User: What does the starting design look like, and how does it sit on its target?

Reply: It is a 63-residue minibinder against the phage major tail tube protein from Campylobacterales, shown here as what may be a single domain. All structures and effects on binding discussed here come from computer prediction, not laboratory measurement.

Target: MAAKKLPSRIKEVNLFVDGYGLFGTVESISLPSVKTKKEVQNGQHVDTGILEAMEFEAEVNIVNMVIYKEAAKLQNAKLKAKGSYQEDGSNKAAVATLGGPIDIEPDAWKSGDAMKTKIKMYVNVYHLDLGGEEVINVDLPNFIAKIGGVDIYEQVKAAVM

Starting binder: SEEEKMERKSEEIQEEAVKWNIEFDGLLEERRKADGKEKKKLDKESIKVLRRYNQKKKEIMAQ

Computed backbone of the complex, before any changes:
């Protein structure tokens, strides 16, 4: 499998809770960065394999009750982001599944124009499918951490041996 | 009222989202099973379906 670069953004994005859409337009999203803690040991950079906190953010112009009910699920809240990305001159589907606590931050109320609401998730579960391939599969409560299908925990164990 | 109009738009978009998710997820599942030429065809269809939904949402919001 050729190395696949993770897109920093997906486009034409829609957000969903339980297959039901948040109505309105998704103005922007910020997918989680998947980072492991790095340390310097004897002048060398060593990757500890410890995942740093993951966060998802989205700005939407209109929300409905569905997102508030989902936020009430606390740690069990889930979102799906479905859109497209470009690879080698062609557009392909991108699907991110995200799990964790949600904060909903409505903007200040203004005249009758559409409001913008910030949705922030503290991500514990992150699955990213790009063009039918699993690129990220992180499920911290179940101790799963795979990037490109490669188990990070096994890589750390192998490096110590 | 503006609230009533927004509630109707919300209901319309939700109805479209349900239908769209069935279609879009179905195309992705077909892609998982397909070979290379069929994958390219399904990629094009998936984007077409995505853009159709986005256009429909835009139309509903403009009402």
């Amino acid at each position: 499998m050729a190395a696949k670069k993770l897109p920093s953004r997906i486009k034409e994005v829609n957000l969903f809770v339980d297959g039901y859409g948040l109505f309105g337009t998704v103005e922007s999203i910020s997918l989680p960065s998947v980072k492991t803690k790095k340390e310097v040991q004897n002048g060398q950079h060593v990757d500890t394999g410890i995942l740093e906190a993951m966060e998802f953010e989205a700005e939407v112009n209109i929300v409905n009750m569905v997102i508030y009910k989902e936020a009430a699920k606390l740690q069990n809240a889930k979102l799906k982001a479905k859109g497209s990305y470009q690879e080698d001159g062609s557009n392909k589907a991108a699907v991110a599944t995200l799990g964790g606590p949600i904060d909903i931050e409505p903007d200040a109320w203004k005249s009758g124009d559409a409001m913008k609401t910030k949705i922030k998730m503290y991500v514990n579960v992150y699955h990213l499918d790009l063009g039918g391939e699993e690129v990220i599969n992180v499920d911290l409560p179940n101790f799963i951490a795979k990037i490109g299908g490669v188990d990070i925990y096994e890589q750390v164990k192998a490096a110590v041996m | 009222s503006e609230e009533e109009k927004m509630e109707r738009k919300s209901e319309e978009i939700q109805e479209e989202a349900v239908k769209w998710n069935i279609e879009f997820d179905g195309l992705l599942e077909e892609r998982r099973k397909a070979d290379g030429k069929e994958k390219k065809k399904l990629d094009k269809e998936s984007i077409k379906v995505l853009r159709r939904y986005n256009q429909k949402k835009k139309e509903i919001m403009a009402q």

Two binder helices lie against the target's strands and loops. On helix 1, M6, S10 and I13 meet target F23, W20 and N21 touch target F16, and W20, N21, F24 and D25 surround target K82. On helix 2, I47 and L50 cover target N91, K92, G83 and S84, R51 pairs with target E12, and Y53, N54 and K57 gather at target N14. This is the first baseline, the best design so far, against which substitutions in the binder are judged.

User: True or false: relative to the baseline, R31E with R32K would favor binding.

Reply: True, predicted binding improves. On helix 1, R31 sits near the similarly positive target K92. E31 removes that pairing and still touches target G131, though it loses the hydrogen bond to its backbone. R32 only grazes target D129, whereas K32 rests against target G132, and binder K39 gains a hydrogen bond to the target G131 backbone. A better fit along this loop may be responsible, but neither substitution can be credited alone. Both enter the baseline.

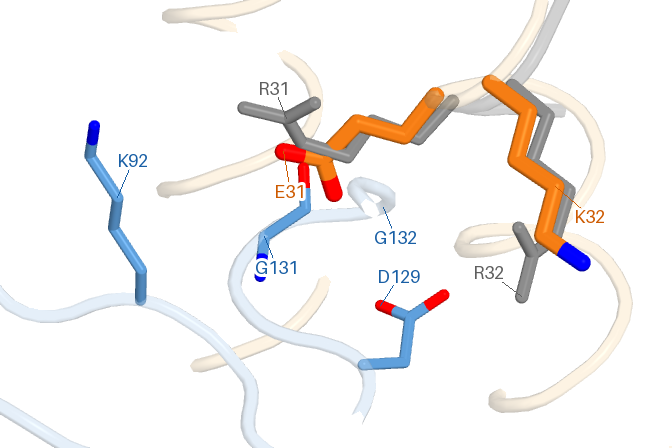
R31E and R32K near target K92, D129, G131 and G132, with old side chains in gray, new ones in orange and target residues in blue. Dashes in these pictures mark polar contacts in a single prediction; the discussion ignores those that don't recur across predictions.

User: Hypothetically, would Q14L, E31P and L50I together make binding worse or better?

Reply: Far worse, by prediction, and the binder has no reliable placement. In the baseline, Q14 hydrogen-bonds to the target G21 backbone, E31 touches target G131, and L50 lies over target G83 and S84. Leucine cannot form that bond, proline tends to disrupt helices, and isoleucine branches close to the backbone. Any of these could contribute, and the design is dropped.

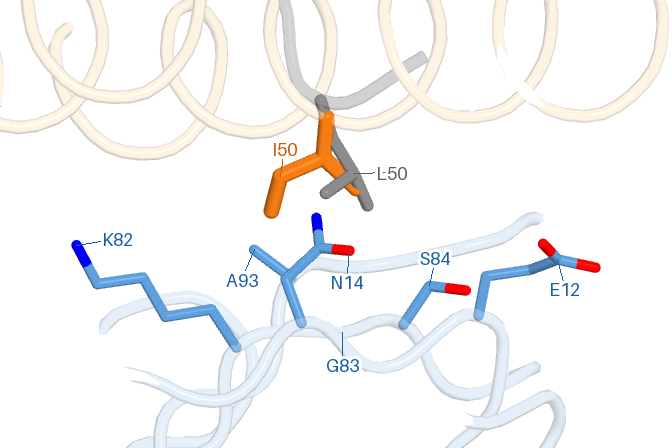
L50I beside target K82, G83, S84 and A93.

User: Is the K39R variant predicted to bind more strongly?

Reply: No, it appears to bind more weakly. On helix 2, both lysine and arginine hydrogen-bond to the target G131 backbone, and the charge is the same. Binder K57 loses its packing against target G24, but the contacts offer no clear explanation. K39 stays.

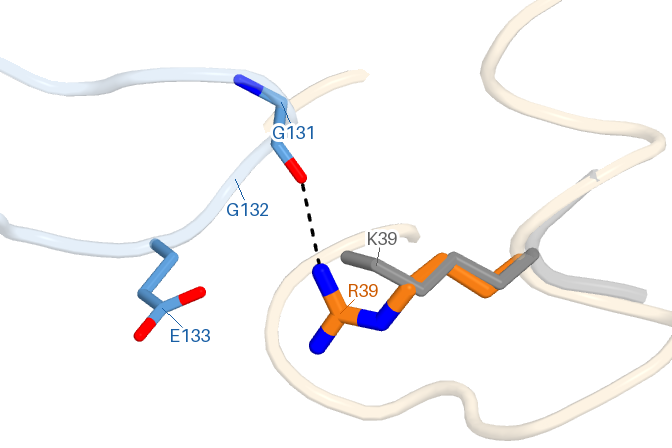
K39R next to target G131, G132 and E133.

User: True or false: Y53F strengthens binding.

Reply: True, binding is expected to improve. Y53, on helix 2, rests against target N14. F53 keeps that contact and adds target F23, although binder K57 loses its contacts with target G24. Without the hydroxyl, the ring probably settles more easily beside a nonpolar neighbor. F53 joins the baseline.

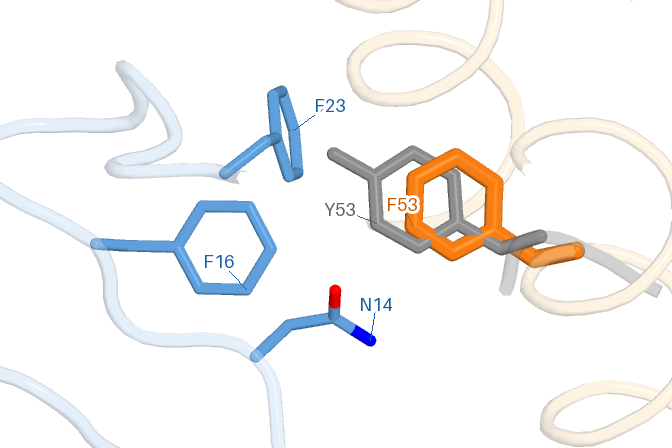
Y53F among target N14, F16 and F23.

User: Does Q14V leave binding unchanged?

Reply: No, predicted binding falls sharply. Q14, on helix 1, lies against target Y20 and hydrogen-bonds to the target G21 backbone, while V14 merely brushes target L22. Binder I13 shifts to target L22, and binder I13, F53 and K57 all lose target F23. Valine is short, nonpolar and a poor helix former, so it may unsettle this whole end of the interface. Q14 is kept.

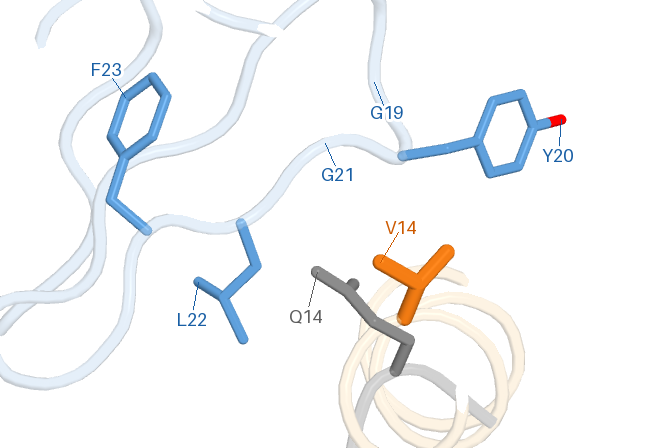
Q14V alongside target Y20, G21, L22 and F23.

User: True or false: W20F, E31R and K32R together would favor binding over the baseline.

Reply: False; predicted binding is about the same. On helix 1, F20 keeps tryptophan's contact with target F16 but no longer reaches target K82. R31 regains its hydrogen bond to the target G131 backbone, along with its closeness to the positive target K92, and gives up the contact E31 has with target G132. R32 also touches target G132 more lightly than K32 does. These effects may cancel or may each be small. The baseline stands.

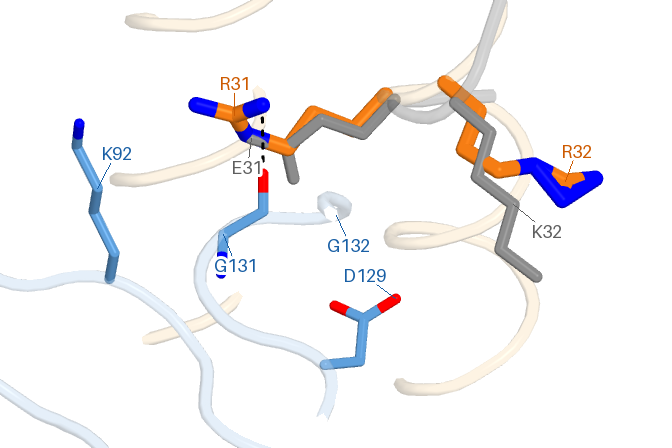
E31R and K32R near target K92, D129, G131 and G132.

User: Would D25N, E31Y and L50Y together make the binder worse or better?

Reply: Much worse in the prediction, which cannot settle on a bound arrangement. D25N removes the charge behind the salt bridge to target K82. The tyrosines put large rings where E31 meets target G131 and G132 and where L50 meets target G83 and S84. Lost attraction and crowding are both plausible, and none of these substitutions is kept.

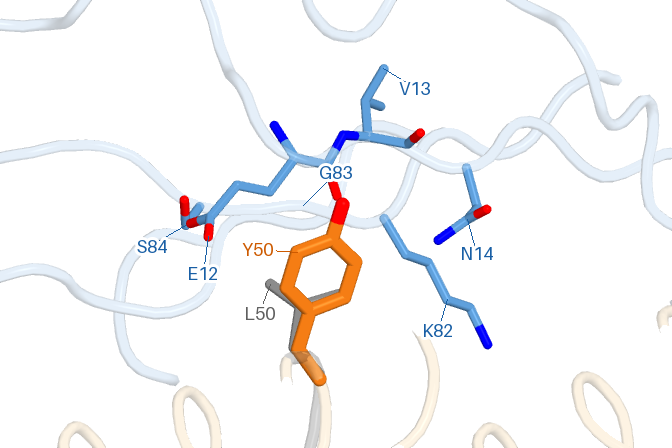
L50Y, overlaid on the earlier design's pose, near target N14, K82, G83 and S84.

User: Is the variant with K32L, R51V and F53L predicted to bind more strongly?

Reply: No, it appears to bind far more weakly, and its position on the target is uncertain. The substitutions replace the lysine at target G132, the arginine paired with target E12, and the ring against target N14 and F23. Valine cannot make a salt bridge and leucine lacks a flat aromatic face, but their separate costs are unknown. The baseline is retained.

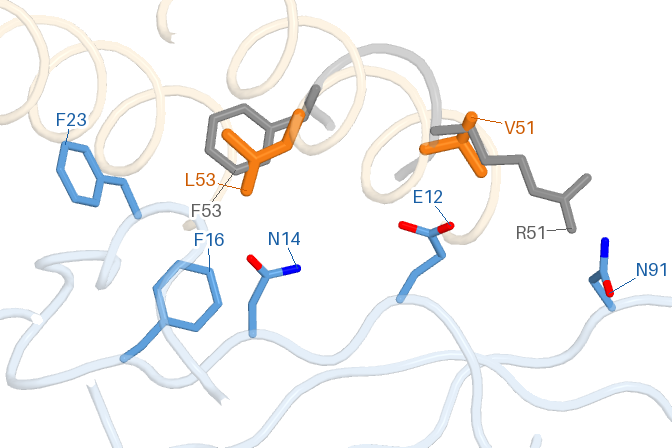
F53L and R51V with target E12, N14, F16 and F23.

User: True or false: R51N strengthens binding.

Reply: False; modelled binding gets weaker. R51 reaches from helix 2 to lie along target E12 and form a salt bridge, whereas the shorter, neutral N51 hardly reaches it. Farther away, binder Q14 trades target Y20 and G21 for target L22, and binder I13 loses target F23. The result suggests that this spot favors a long, positive side chain. R51 remains.

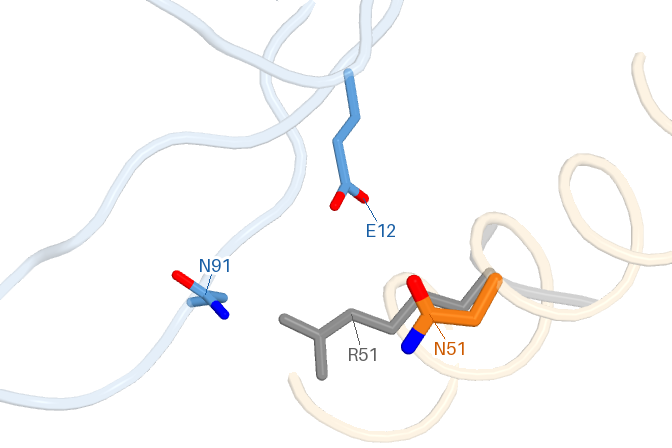
R51N near target E12 and N91.

User: Do F24E and F53A together leave binding unchanged?

Reply: No, computed binding drops steeply, with no dependable docking. F24 on helix 1 normally covers target K82 and A93, and F53 covers target N14 and F23. Glutamate could in principle pair with the lysine, but removing both rings probably sacrifices too much nonpolar contact. Both phenylalanines stay.

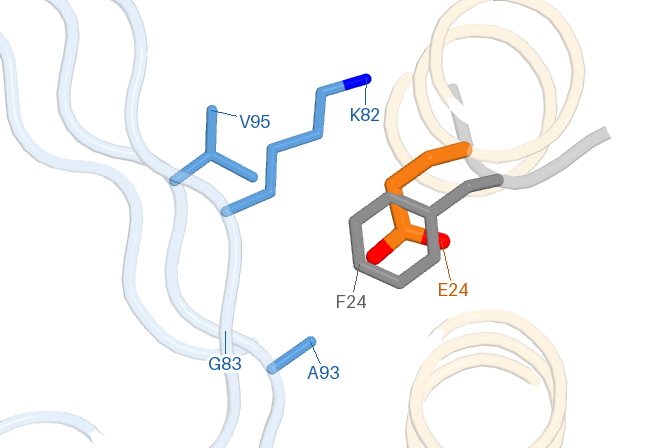
F24E beside target K82, G83, A93 and V95.

User: True or false: compared with the baseline, L50E with K57H would favor binding.

Reply: False; the pair is predicted to disfavor it strongly, and no trustworthy complex emerges. L50E puts a charge where leucine lies close against target G83 and S84, which could be costly to bury. K57H replaces a side chain that hydrogen-bonds to target N14 and touches target F23. The effects cannot be separated, and neither substitution is adopted.

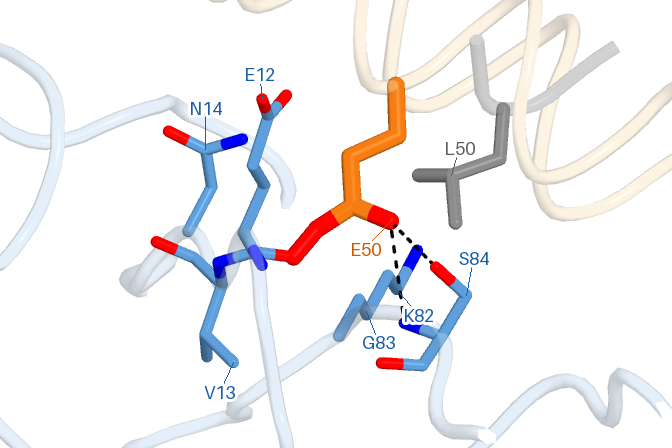
L50E near target E12, N14, G83 and S84.

User: Hypothetically, would N21D make binding worse or better?

Reply: Worse, according to the prediction. N21, on helix 1, touches target F16 and hydrogen-bonds to target K82. D21 makes a salt bridge with that lysine but loses the phenylalanine, while binder L28 gains contact with target A93. Binder D25 already pairs with target K82, so another negative charge may add little and sit poorly beside an aromatic ring. N21 is kept.

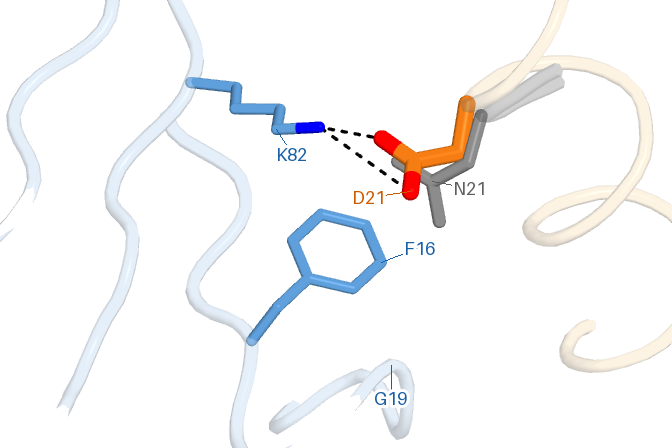
N21D with target F16, G19 and K82.

User: Is the D25L and N54R variant predicted to bind more strongly?

Reply: No, it appears much weaker, with no convincing binding position. L25 cannot form the salt bridge to target K82. On helix 2, the compact N54 hydrogen-bonds to target N14 and the target E12 backbone, and arginine may be too long for that geometry. Either change could matter, and the baseline holds.

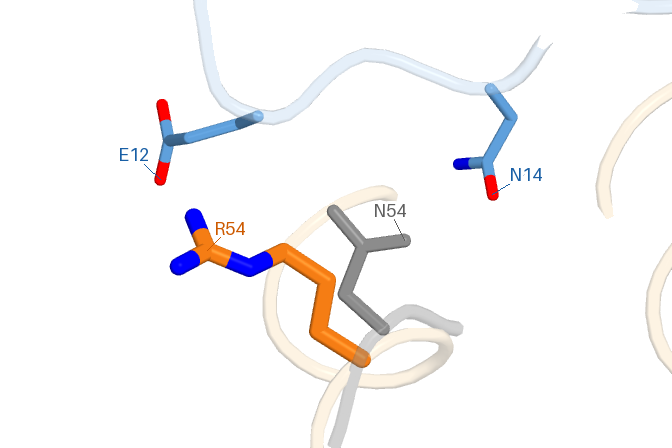
N54R, superimposed on the earlier design's pose, beside target E12 and N14.

User: True or false: W20F, E31R and K57V together strengthen binding.

Reply: True, predicted binding improves. As before, F20 keeps target F16 but not target K82, and R31 hydrogen-bonds to the target G131 backbone near target K92. On helix 2, V57 gives up lysine's hydrogen bond to target N14 and its contact with target F23, and nestles against target L22. Binder I13 also moves from target F23 to L22, while binder V18 and N21 meet target Y20 and binder Q14 leaves target Y20 and G21.

W20F and E31R make no net difference when combined with K32R, so the nonpolar contact at V57 is a plausible source of the gain, though it is not tested alone. The return of R31 also shows that its nearness to target K92 is tolerable. All three substitutions enter the baseline.

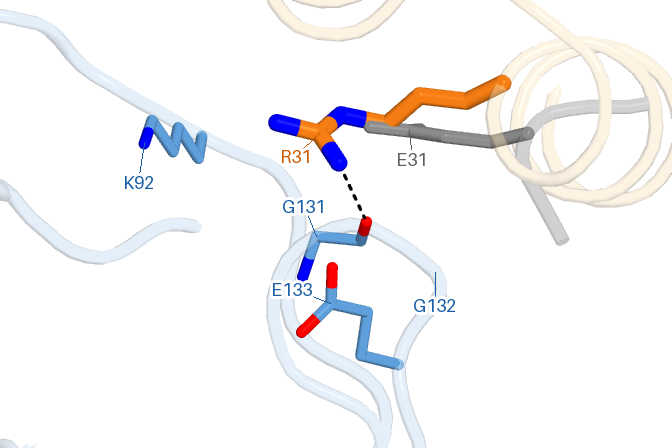
E31R next to target K92, G131, G132 and E133.

User: Does M61I leave binding unchanged?

Reply: Yes, it is essentially unchanged in the prediction. Near the end of helix 2, M61 rests on target V63, which I61 only skims. Binder I13 loses target L22 and binder F53 loses target F16, without an evident cost. This edge position seems to accept either nonpolar side chain, and M61 stays.

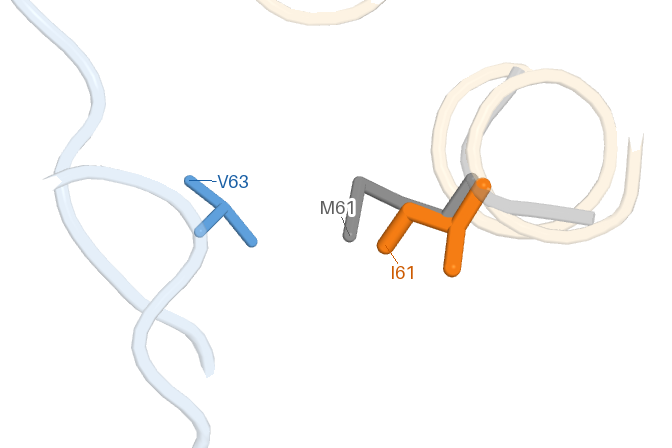
M61I beside target V63.

User: True or false: relative to the baseline, A17R, F20L and R31Y together would favor binding.

Reply: False; predicted binding is far weaker, and the binder's placement is unresolved. A17, on helix 1, lightly touches target F16, Y20 and L22, where arginine may not fit. F20L removes the ring against target F16, and R31Y replaces the arginine bonded to the target G131 backbone. No single cause can be identified, and the design is set aside.

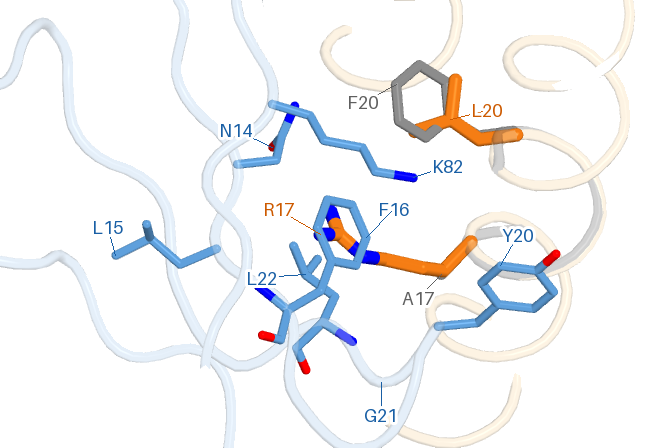
A17R and F20L, laid over the earlier design's pose, near target F16, Y20, L22 and K82.

User: Would F20M, R31S and M61S together make binding worse or better?

Reply: Far worse, as modelled. M20 still touches target F16, but S31 loses the hydrogen bond to target G131 and scarcely contacts it, and S61 loses target V63. Binder I13, D43 and F53 also lose target L22, K92 and F16, respectively. New contacts appear, including a hydrogen bond from binder D25 to target Y20 and a salt bridge from binder K32 to target D129, but apparently do not make up for the thinner packing. The baseline is unchanged.

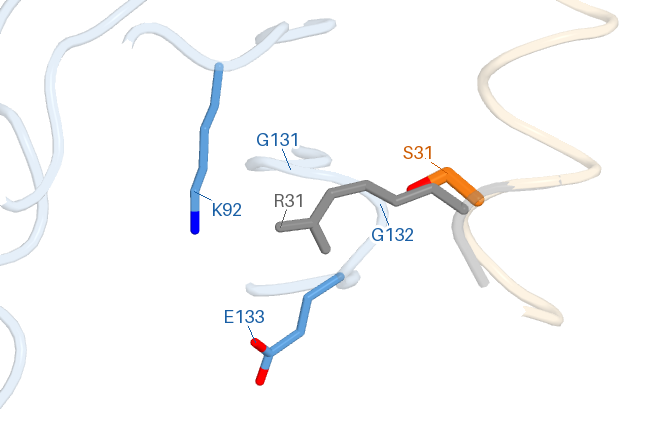
R31S near target K92, G131, G132 and E133.

User: Which design is best overall?

Reply: The one produced by W20F, E31R and K57V. Because position 31 returns to arginine, it differs from the start by W20F, R32K, Y53F and K57V. It is predicted to bind far better than the starting design, and its interface is modelled with confidence.

Final binder: SEEEKMERKSEEIQEEAVKFNIEFDGLLEERKKADGKEKKKLDKESIKVLRRFNQKVKEIMAQ

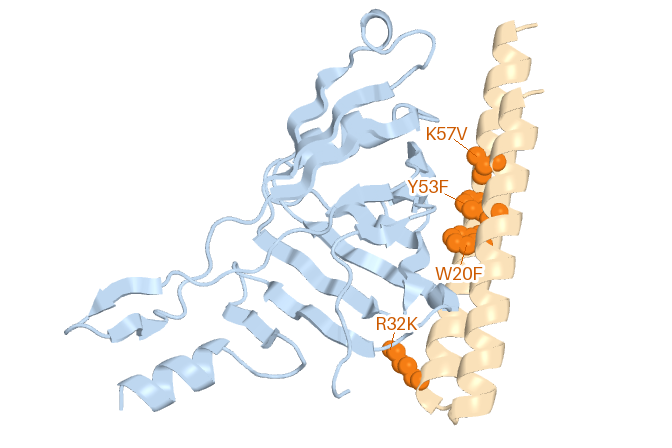
The whole final complex, with the target in pale blue, the binder in pale orange and side chains that differ from the start as orange spheres.

User: What does this target want from a binder?

Reply: The predictions favor nonpolar coverage of target F16, Y20 and L22, supplied by binder I13, V18, F20, I22, F53 and V57, with binder F24 and L28 over target A93 and binder L50 over target G83. Among the polar contacts, they favor a neutral N21 and an acidic D25 at target K82, a long, positive R51 at target E12, and a compact N54 at target N14. Single substitutions support F53 over tyrosine, N21 over aspartate, R51 over asparagine, Q14 over valine and K39 over arginine. The other preferences rest on contacts or combined changes and are less certain.

There appears to be room for tryptophan or phenylalanine at binder position 20, arginine or glutamate at 31, and methionine or isoleucine at 61. The predictions argue against designs that strip aromatic rings from the interface, remove its salt bridges, or put bulk or charge at close-fitting positions such as 17 and 50. A new salt bridge is not necessarily a gain if it costs existing packing.